How does a binder grip a surface that offers little to hold? This site, on a CobE/GbiG C-terminal domain-containing protein from Acetobacter, is largely helical and rich in alanine and glycine, interspersed with larger nonpolar residues. A nanobody must match that relief without burying polar groups that have no partner.

The target sequence, possibly a single domain of the protein: MSVVGMGWCSIACASDAAGFIRQAVRESGATTLTRLAVPGFRQGDRFPELVAAALEIPVFWVPENALQAVQAICQTISQKSLQKNGFAAVAEGCALAGAGSGAWLRAPRQTYAGITCAVAEGEGVE

The starting nanobody: QVQLVESGGGLVQPGRSLRLSCAASGYTSSIGVMAWYRQAPGKQRELVASILSPDLIHYADSVKGRFTISRDNGKNTVYLQMNSLKPEDTAVYYCNVFTSDYWGQGTQVTVSS

Backbone model:
């Protein structure tokens, strides 16, 4: 199952996000996109629902403890490779958490027009 | 409905070992990230270790080199092998399966001479 994780700032618009995500998914080689994974602490913000509607996929709200645990893994990997900063970005953590068991990044963090996204592949979660 | 059952806790002397396990039930497919947390009296719950795959693992600095997290995807079970236990490892240990906000009841680990 291919999952896109997304982060966004106040200048982002849903049509730019949907277009950017479609392109990122296509370039990643993914054949299907099953959900838009976003941080659960942003619940109440309608932006992810607008983007998900444009993509015709459901929103998956990543619980805060799940995001924390996956970001800890990402930080451990970055420290080991001496890679720094933004690798533990919300988009990659959400994508991996949403992709479930055996998850791996199909496309790493990319940023455009106030949108950050990443694509992960995995067995999925319920 | 997801159910979590932690086991393997107990009272042990410093330097000894315990193996914790957590069985998750109520799932029909794979489980995402699995983790162990602990909470000592008067302290906040802290992340001890997390696992997404055999190559994607995190340990808290305080347990690195002494604890090993693993999972058996066929049984939806996560394990925590705790070696070289210290009194500061005394806590209630909780597992968490991150497709839900459910927490188990926890299992008590007490390390004292």
């Amino acid at each position: 199952m291919s999952v896109v994780g997304m982060g966004w700032c106040s200048i982002a618009c849903a049509s730019d996000a949907a277009g950017f995500i479609r392109q990122a998914v296509r370039e990643s080689g993914a054949t299907t996109l099953t959900r838009l994974a976003v941080p659960g602490f942003r619940q109440g913000d309608r932006f992810p629902e607008l983007v998900a509607a444009a993509l015709e996929i459901p929103v998956f709200w990543v619980p805060e403890n799940a995001l924390q645990a996956v970001q800890a893994i990402c930080q451990t990997i970055s420290q080991k490779s001496l890679q720094k900063n933004g690798f533990a970005a919300v988009a990659e953590g959400c994508a991996l958490a949403g992709a479930g068991s055996g998850a791996w990044l199909r496309a790493p963090r990319q940023t455009y027009a106030g949108i950050t996204c990443a694509v992960a592949e995995g067995e999925g979660v319920e | 409905q997801v159910q979590l059952v932690e086991s393997g806790g107990g009272l042990v002397q410093p330097g000894r070992s315990l193996r914790l396990s957590c069985a998750a039930s109520g799932y029909t497919s794979s489980i995402g990230v699995m983790a162990w947390y602990r909470q000592a009296p008067g302290k906040q719950r802290e992340l001890v270790a997390s696992i997404l795959s055999p190559d994607l693992i995190h340990y808290a600095d305080s347990v690195k080199g002494r604890f090993t997290i693993s999972r058996d995807n066929g049984k939806n079970t996560v394990y925590l092998q705790m070696n070289s236990l210290k009194p500061e490892d005394t806590a209630v240990y909780y597992c968490n399966v991150f497709t839900s906000d459910y927490w188990g009841q926890g299992t008590q680990v007490t390390v004292s001479s």

All structures and binding outcomes here are calculated, and none comes from an experiment. Residues are numbered sequentially along each chain, with no antibody numbering scheme.

In the starting model, the binder's CDR1 hydrogen-bonds to target G124 and E126 and rests on the helix bearing A66, A69 and V70. CDR2 continues along that helix and also reaches target L96 and A103, while CDR3 and the framework meet target N65. Each trial alters the reference, the best design so far, which is initially this starting nanobody.

## Trial 1: T28K and S50W

T28K in CDR1 with S50W in CDR2 gives a poorer predicted binder. In the reference, binder T28 hydrogen-bonds to target E126, and binder S50 lies against target A69, bonding to its backbone. The variant has no reliable pose. Lysine could in principle pair with the glutamate, but tryptophan may be too bulky so near the helix; the two effects cannot be separated.

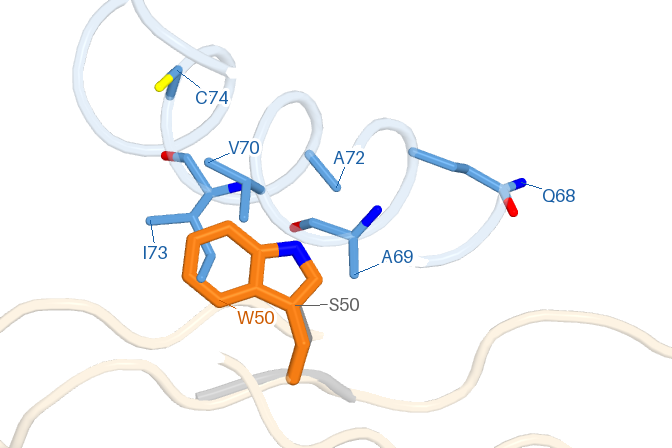
S50W overlaid on the reference pose near target A69, V70 and I73, with the old side chain gray, the new one orange and target residues blue. In every panel, a dashed line is a polar contact in that particular model; only those that persist from model to model count as bonds in the text.

## Trial 2: L52I

With L52I in CDR2, the nanobody is a better predicted binder. Leucine touches target L96 and A103; isoleucine keeps both and adds V70 and I73. Branching closer to the backbone apparently helps it bridge these nonpolar patches. Elsewhere, binder I31 gains target F60 and P63, and binder G32 forms a main-chain hydrogen bond with target A97, although framework N73 loses its bond to target S101. This variant becomes the reference.

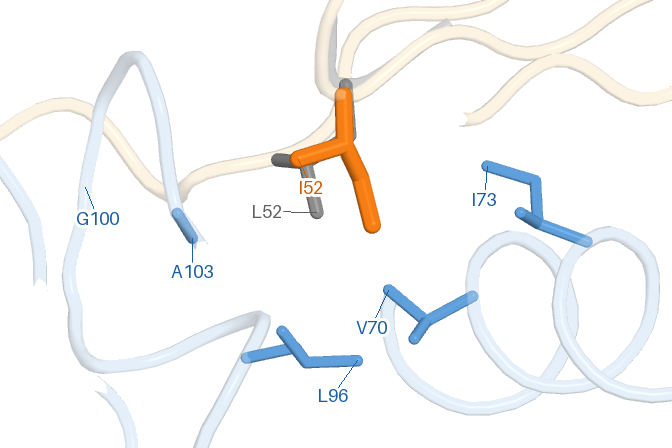
L52I among target V70, I73, L96 and A103.

## Trial 3: V33L

V33L, in CDR1, makes a poorer predicted binder. The valine sits against target A66, A69 and V70, and with leucine the complex cannot be modelled with confidence. Both side chains are hydrophobic, so shape is the likely cause: the helix face may leave no room for the longer one.

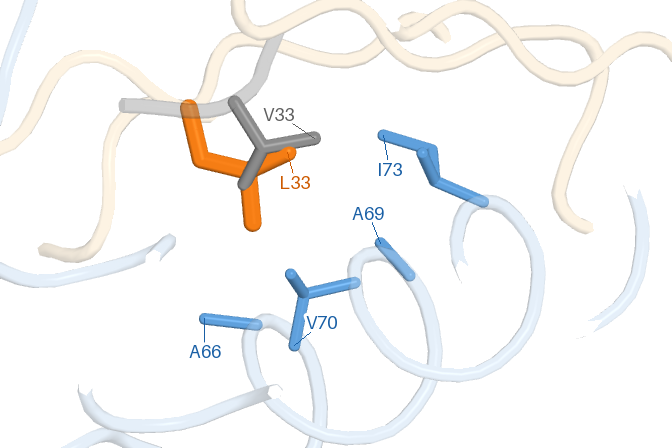
V33L beside target A66, A69, V70 and I73.

## Trial 4: I31L and S50D

Combining I31L in CDR1 with S50D produces a much poorer predicted binder. Binder I31 had nestled among target F60, P63, A66 and A97, and binder S50 against target A69 and I73. No dependable pose remains. Leucine shifts the branch point, while aspartate brings charge to a nonpolar surface and cannot donate serine's hydrogen bond. Either could be responsible.

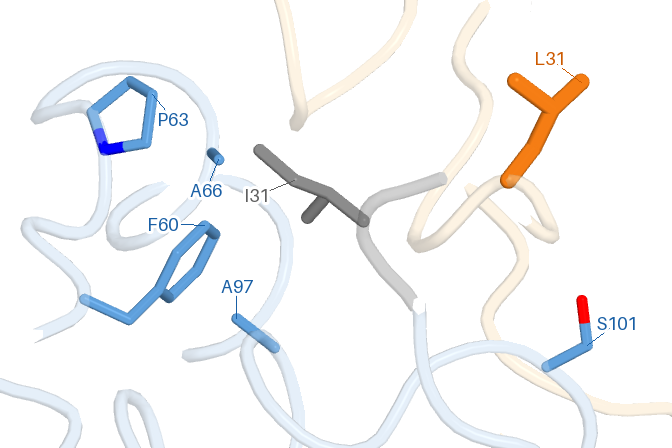
I31L superimposed on the reference pose near target F60, P63, A66 and A97.

## Trial 5: G32N and S50W

The variant carrying G32N in CDR1 and S50W is a far poorer predicted binder. Binder G32 makes the main-chain bond to target A97, and binder S50 bonds to the backbone of target A69. Both substitutions add bulk where the chains approach closely, which may explain why no convincing pose emerges. Tryptophan again has a companion, so its own cost is unknown.

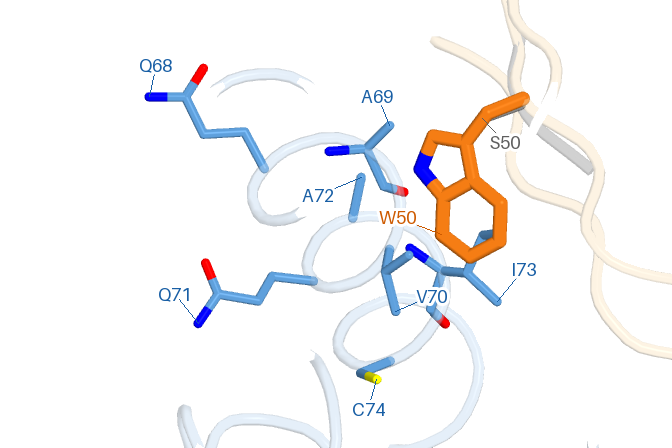
S50W placed on the reference pose beside target A69, V70 and I73.

## Trial 6: I52N

I52N alone yields a much poorer predicted binder. The isoleucine spans target V70, I73, L96 and A103, whereas the asparagine variant cannot be placed reliably. Asparagine is broadly similar in size, but its amide would give up water for side chains that cannot hydrogen-bond. Together with trial 2, this suggests that the position needs both hydrophobicity and a suitable shape.

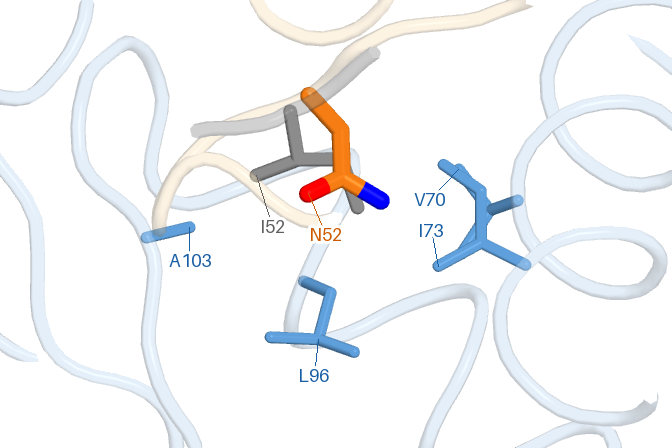
I52N overlaid on the reference pose among target V70, I73, L96 and A103.

## Trial 7: S29Q and H58E

A far poorer predicted binder results from S29Q in CDR1 and H58E in CDR2. In the reference, binder S29 touches target V125, while binder H58 covers target A72 and I73 and hydrogen-bonds to T76. The variant's pose is uncertain. Exchanging a ring for a carboxylate beside nonpolar residues is plausibly costly, though the larger glutamine may contribute too.

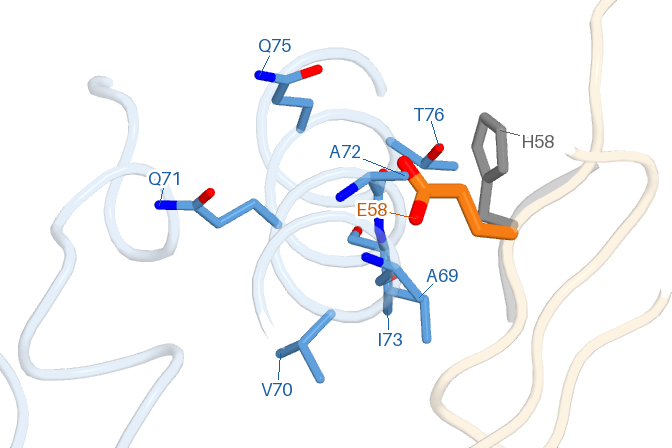
H58E on the reference pose near target A72, I73 and T76.

## Trial 8: S30T and G32S

S30T and G32S, both in CDR1, give a better predicted binder. Binder S30 only grazed target G100, G124 and V125, but threonine, with its extra methyl group, settles against V125. Binder S32 retains the main-chain bond to target A97, adds a hydrogen bond to the backbone of L96, and rests on A97 and G100. A small hydroxyl side chain seems well suited to reaching the target's backbone here. Credit belongs to the pair, and both enter the reference.

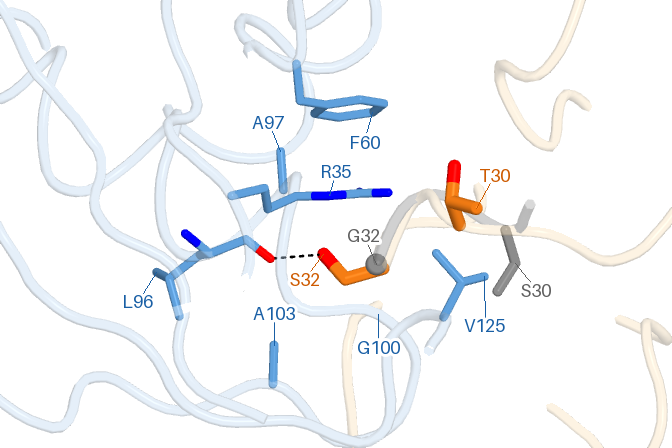
G32S and S30T with target L96, A97, G100 and V125.

## Trial 9: I31P and S50I

Introducing I31P and S50I leaves a much poorer predicted binder. Binder I31 had contacted target F60 and P63, and binder S50 had bonded to the backbone of target A69. The variant finds no trustworthy pose. Proline may distort CDR1, while isoleucine, although nonpolar like the neighbouring target residues, is larger than serine and lacks its hydroxyl.

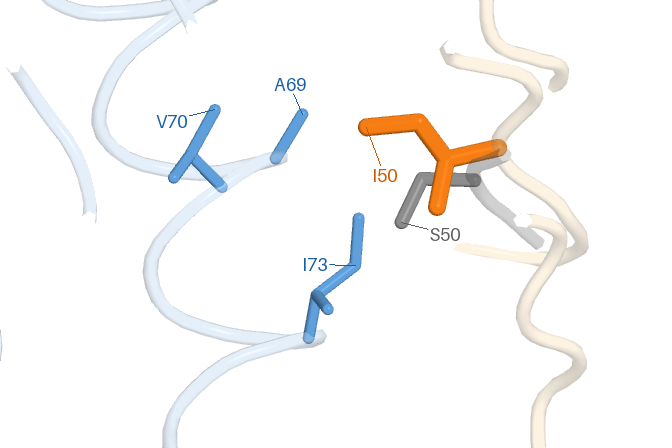
S50I beside target A69, V70 and I73.

## Trial 10: L56P

With L56P in CDR2, the design is a far poorer predicted binder. The leucine lies across target I73 and I77; with proline, the binding arrangement is unresolved. Proline has less reach, restricts the backbone and removes an amide hydrogen, so the loss could reflect weaker packing, an altered loop, or both.

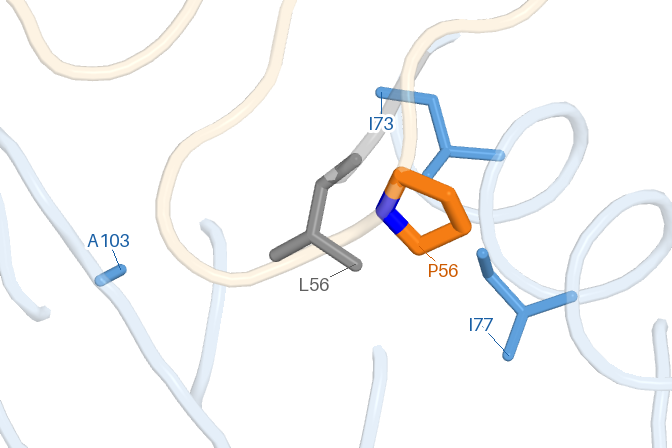
L56P superimposed on the reference pose near target I73, I77 and A103.

## Trial 11: S32D and N96S

S32D, paired with N96S in CDR3, makes a much poorer predicted binder. Binder S32 is tucked against the backbone of target L96 and A97, whereas binder N96 merely brushes target N65. No reliable pose is obtained. Aspartate is the likelier culprit, since backbone carbonyls would disfavor a nearby negative charge, but the CDR3 change cannot be excluded.

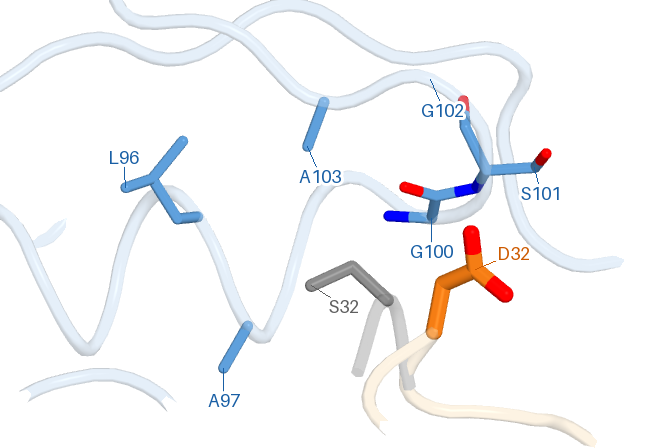
S32D near target L96, A97 and G100.

## Trial 12: S32T and L56R

Together, S32T and L56R give a far poorer predicted binder, with no well-defined pose. Threonine preserves the hydroxyl of binder S32 but adds a methyl group in close quarters with target A97 and G100. Arginine puts a charge where binder L56 met target I73 and I77. Crowding and charge burial are both reasonable explanations.

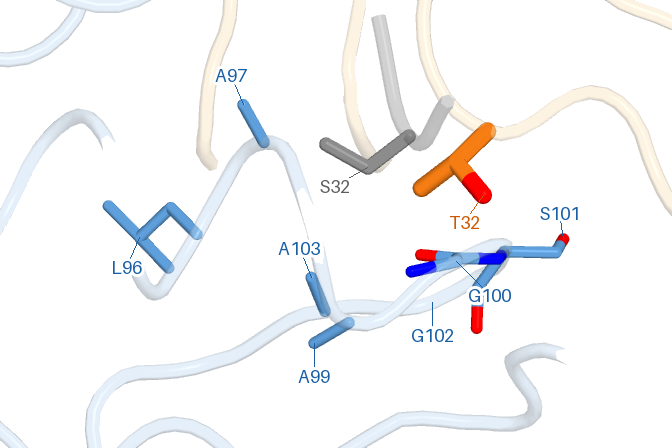
S32T overlaid on the reference pose beside target L96, A97 and G100.

## Trial 13: I31Y

The single substitution I31Y produces a much poorer predicted binder. Isoleucine packs against target F60 and P63, but tyrosine makes only glancing contact with target G100 and S101. Binder S32 also loses its main-chain bond to target A97, and F98 in CDR3 loses its packing on target N65 and A69. The ring apparently cannot occupy the isoleucine's place, and the disturbance spreads across the interface.

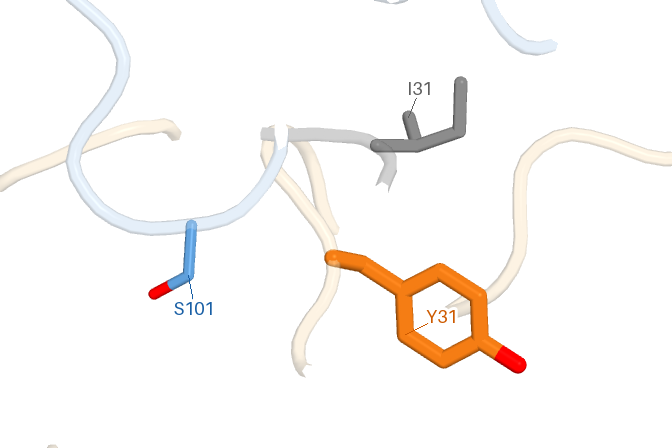
I31Y near target S101, with the old binder laid onto the new pose.

## Trial 14: L56M and H58Y

L56M and H58Y in CDR2 make a better predicted binder. At binder position 56, methionine keeps target I73 and trades I77 for L96. At position 58, tyrosine still covers target A72 and I73 but gives up histidine's hydrogen bonds to T76 and the A72 backbone. The contacts alone do not explain the gain; a flexible nonpolar chain and a broader ring may simply fit better. Both substitutions are carried into the reference.

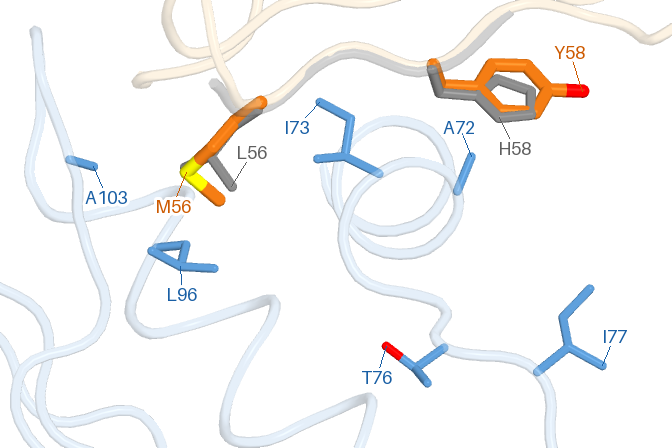
H58Y and L56M with target A72, I73, T76, I77 and L96.

## Trial 15: T30S and S32G

Restoring the original CDR1 residues with T30S and S32G gives a far poorer predicted binder. In the current reference, binder T30 touches target G124 and bonds to its backbone, while binder S32 engages target L96, A97 and G100. Without them the pose becomes uncertain. This supports trial 8, again without dividing the credit.

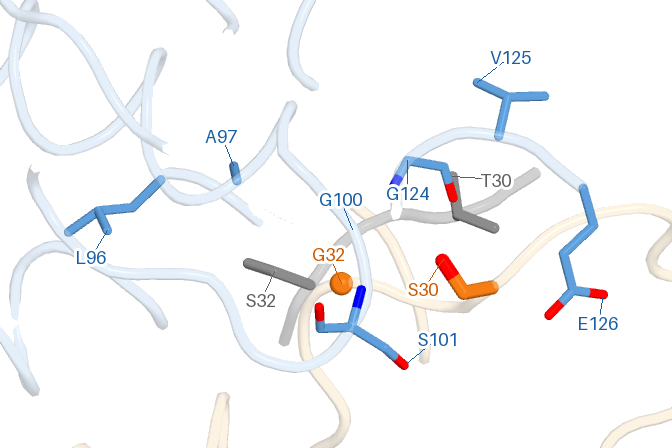
T30S and S32G on the reference pose near target L96, A97, G100 and G124.

## Trial 16: V33D and S50L

A much poorer predicted binder follows from V33D and S50L. Binder V33 and S50 had together covered target A66, A69, V70 and I73, and the variant has no credible pose. Aspartate would press a charge against this nonpolar face, while leucine would replace a small hydrogen-bond donor with bulk. Either might dislodge the nanobody.

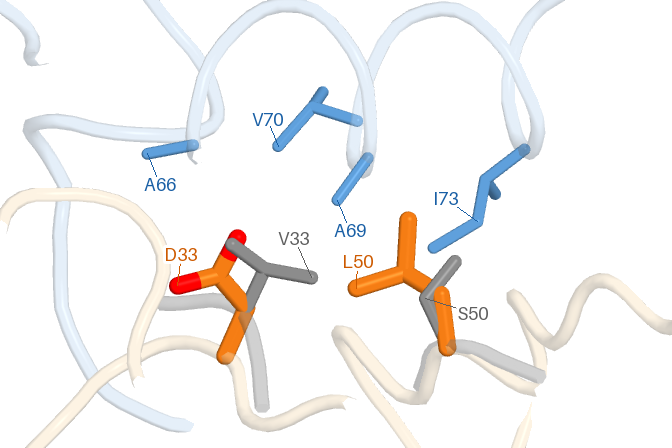
V33D and S50L overlaid on the reference pose along target A66, A69, V70 and I73.

## Trial 17: S32G and Y58H

With S32G and Y58H, the nanobody is a far poorer predicted binder. Binder G32 keeps the main-chain bond to target A97 but loses serine's packing and its bond to target L96. Binder H58 still lies on target A72 and I73 and regains the bond to T76. That restored bond is evidently not enough, and the threonine and methionine still at binder positions 30 and 56 do not sustain the earlier gains.

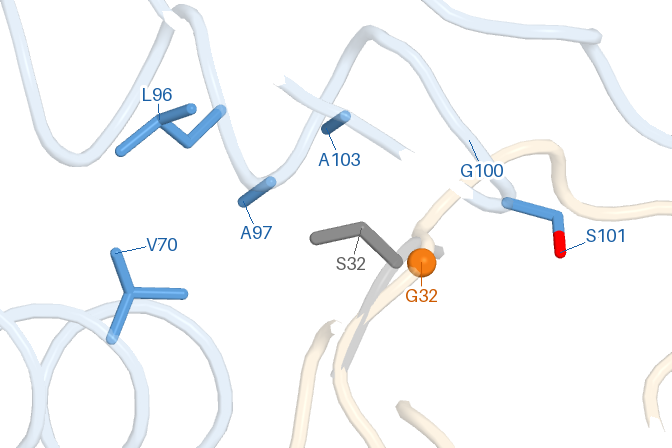
S32G beside target L96, A97 and G100.

## Trial 18: T30V and F98I

T30V, together with F98I in CDR3, yields a much poorer predicted binder. Valine resembles threonine but lacks its hydroxyl; binder residue 30 loses the bond to target G124 and touches S101 instead. Binder F98 only skimmed target P63 and N65, and its replacement reaches target F60, while binder I31 loses both F60 and P63.

Binder S32 exchanges its main-chain bond with target A97 for another hydrogen bond to that residue's backbone, and binder N96 gains one to target N65. These additions apparently fail to offset the rearrangement of CDR1, which either substitution could cause.

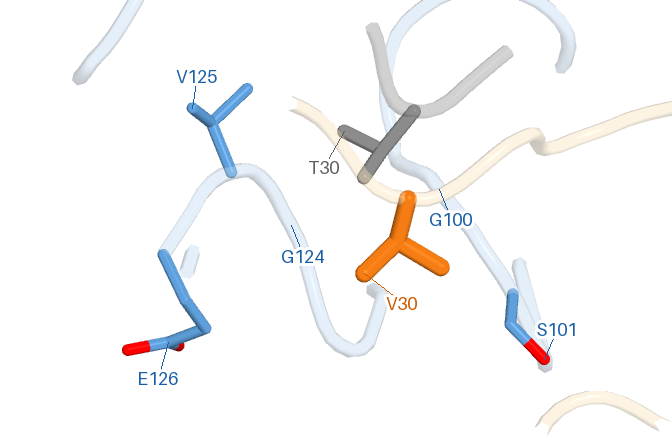
T30V near target S101, G124 and V125.

## Trial 19: Y58I

Y58I on its own makes a far poorer predicted binder. Tyrosine lies over target A72 and I73, while the isoleucine variant cannot be positioned with confidence. Hydrophobicity alone therefore seems insufficient. A flat ring, as in tyrosine or histidine, probably covers this part of the helix better than a short, branched chain.

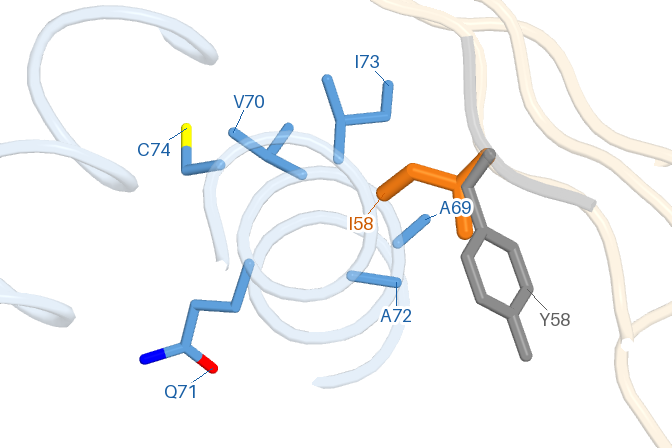
Y58I superimposed on the reference pose near target A69, A72 and I73.

## The resulting design

The best design overall comes from trial 14 and carries S30T, G32S, L52I, L56M and H58Y. It is a far better predicted binder than the starting nanobody, although its modelled interface is only moderately certain.

Its sequence: QVQLVESGGGLVQPGRSLRLSCAASGYTSTISVMAWYRQAPGKQRELVASIISPDMIYYADSVKGRFTISRDNGKNTVYLQMNSLKPEDTAVYYCNVFTSDYWGQGTQVTVSS

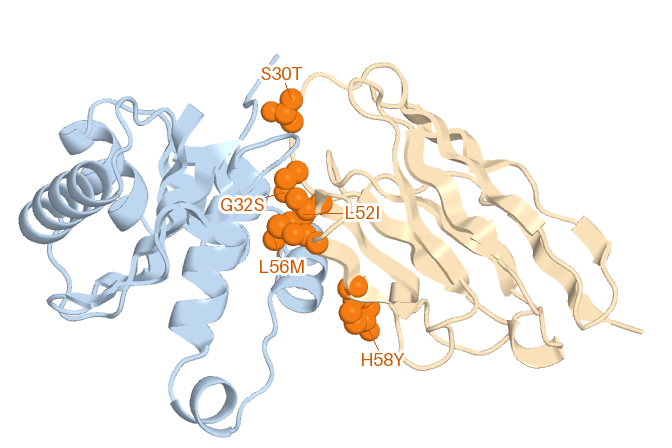
The whole final complex, with the target pale blue, the binder pale orange and side chains that differ from the start as orange spheres.

## What the target asks of a binder

The predictions favor closely fitted nonpolar side chains from CDR1 and CDR2. Binder I31 meets target F60 and P63, V33 covers target A66, A69 and V70, and I52 rests on target V70 and I73. All three positions do best with a compact, β-branched residue. Binder M56 offers a flexible nonpolar link between target I73 and L96, and Y58 lays an aromatic ring over target A72 and I73.

Where the target's backbone is within reach, the predictions favor small hydroxyl residues: binder T30 at target G124, S32 at target L96 and A97, and S50 at target A69. The evidence for these, and for M56, comes from paired substitutions and is less direct.

The clearest things to avoid are tyrosine at binder position 31, leucine at 33, asparagine at 52, proline at 56 and isoleucine at 58, each unfavorable alone. Paired trials also argue against enlarging S32 or S50 and against placing charge on the nonpolar helix face.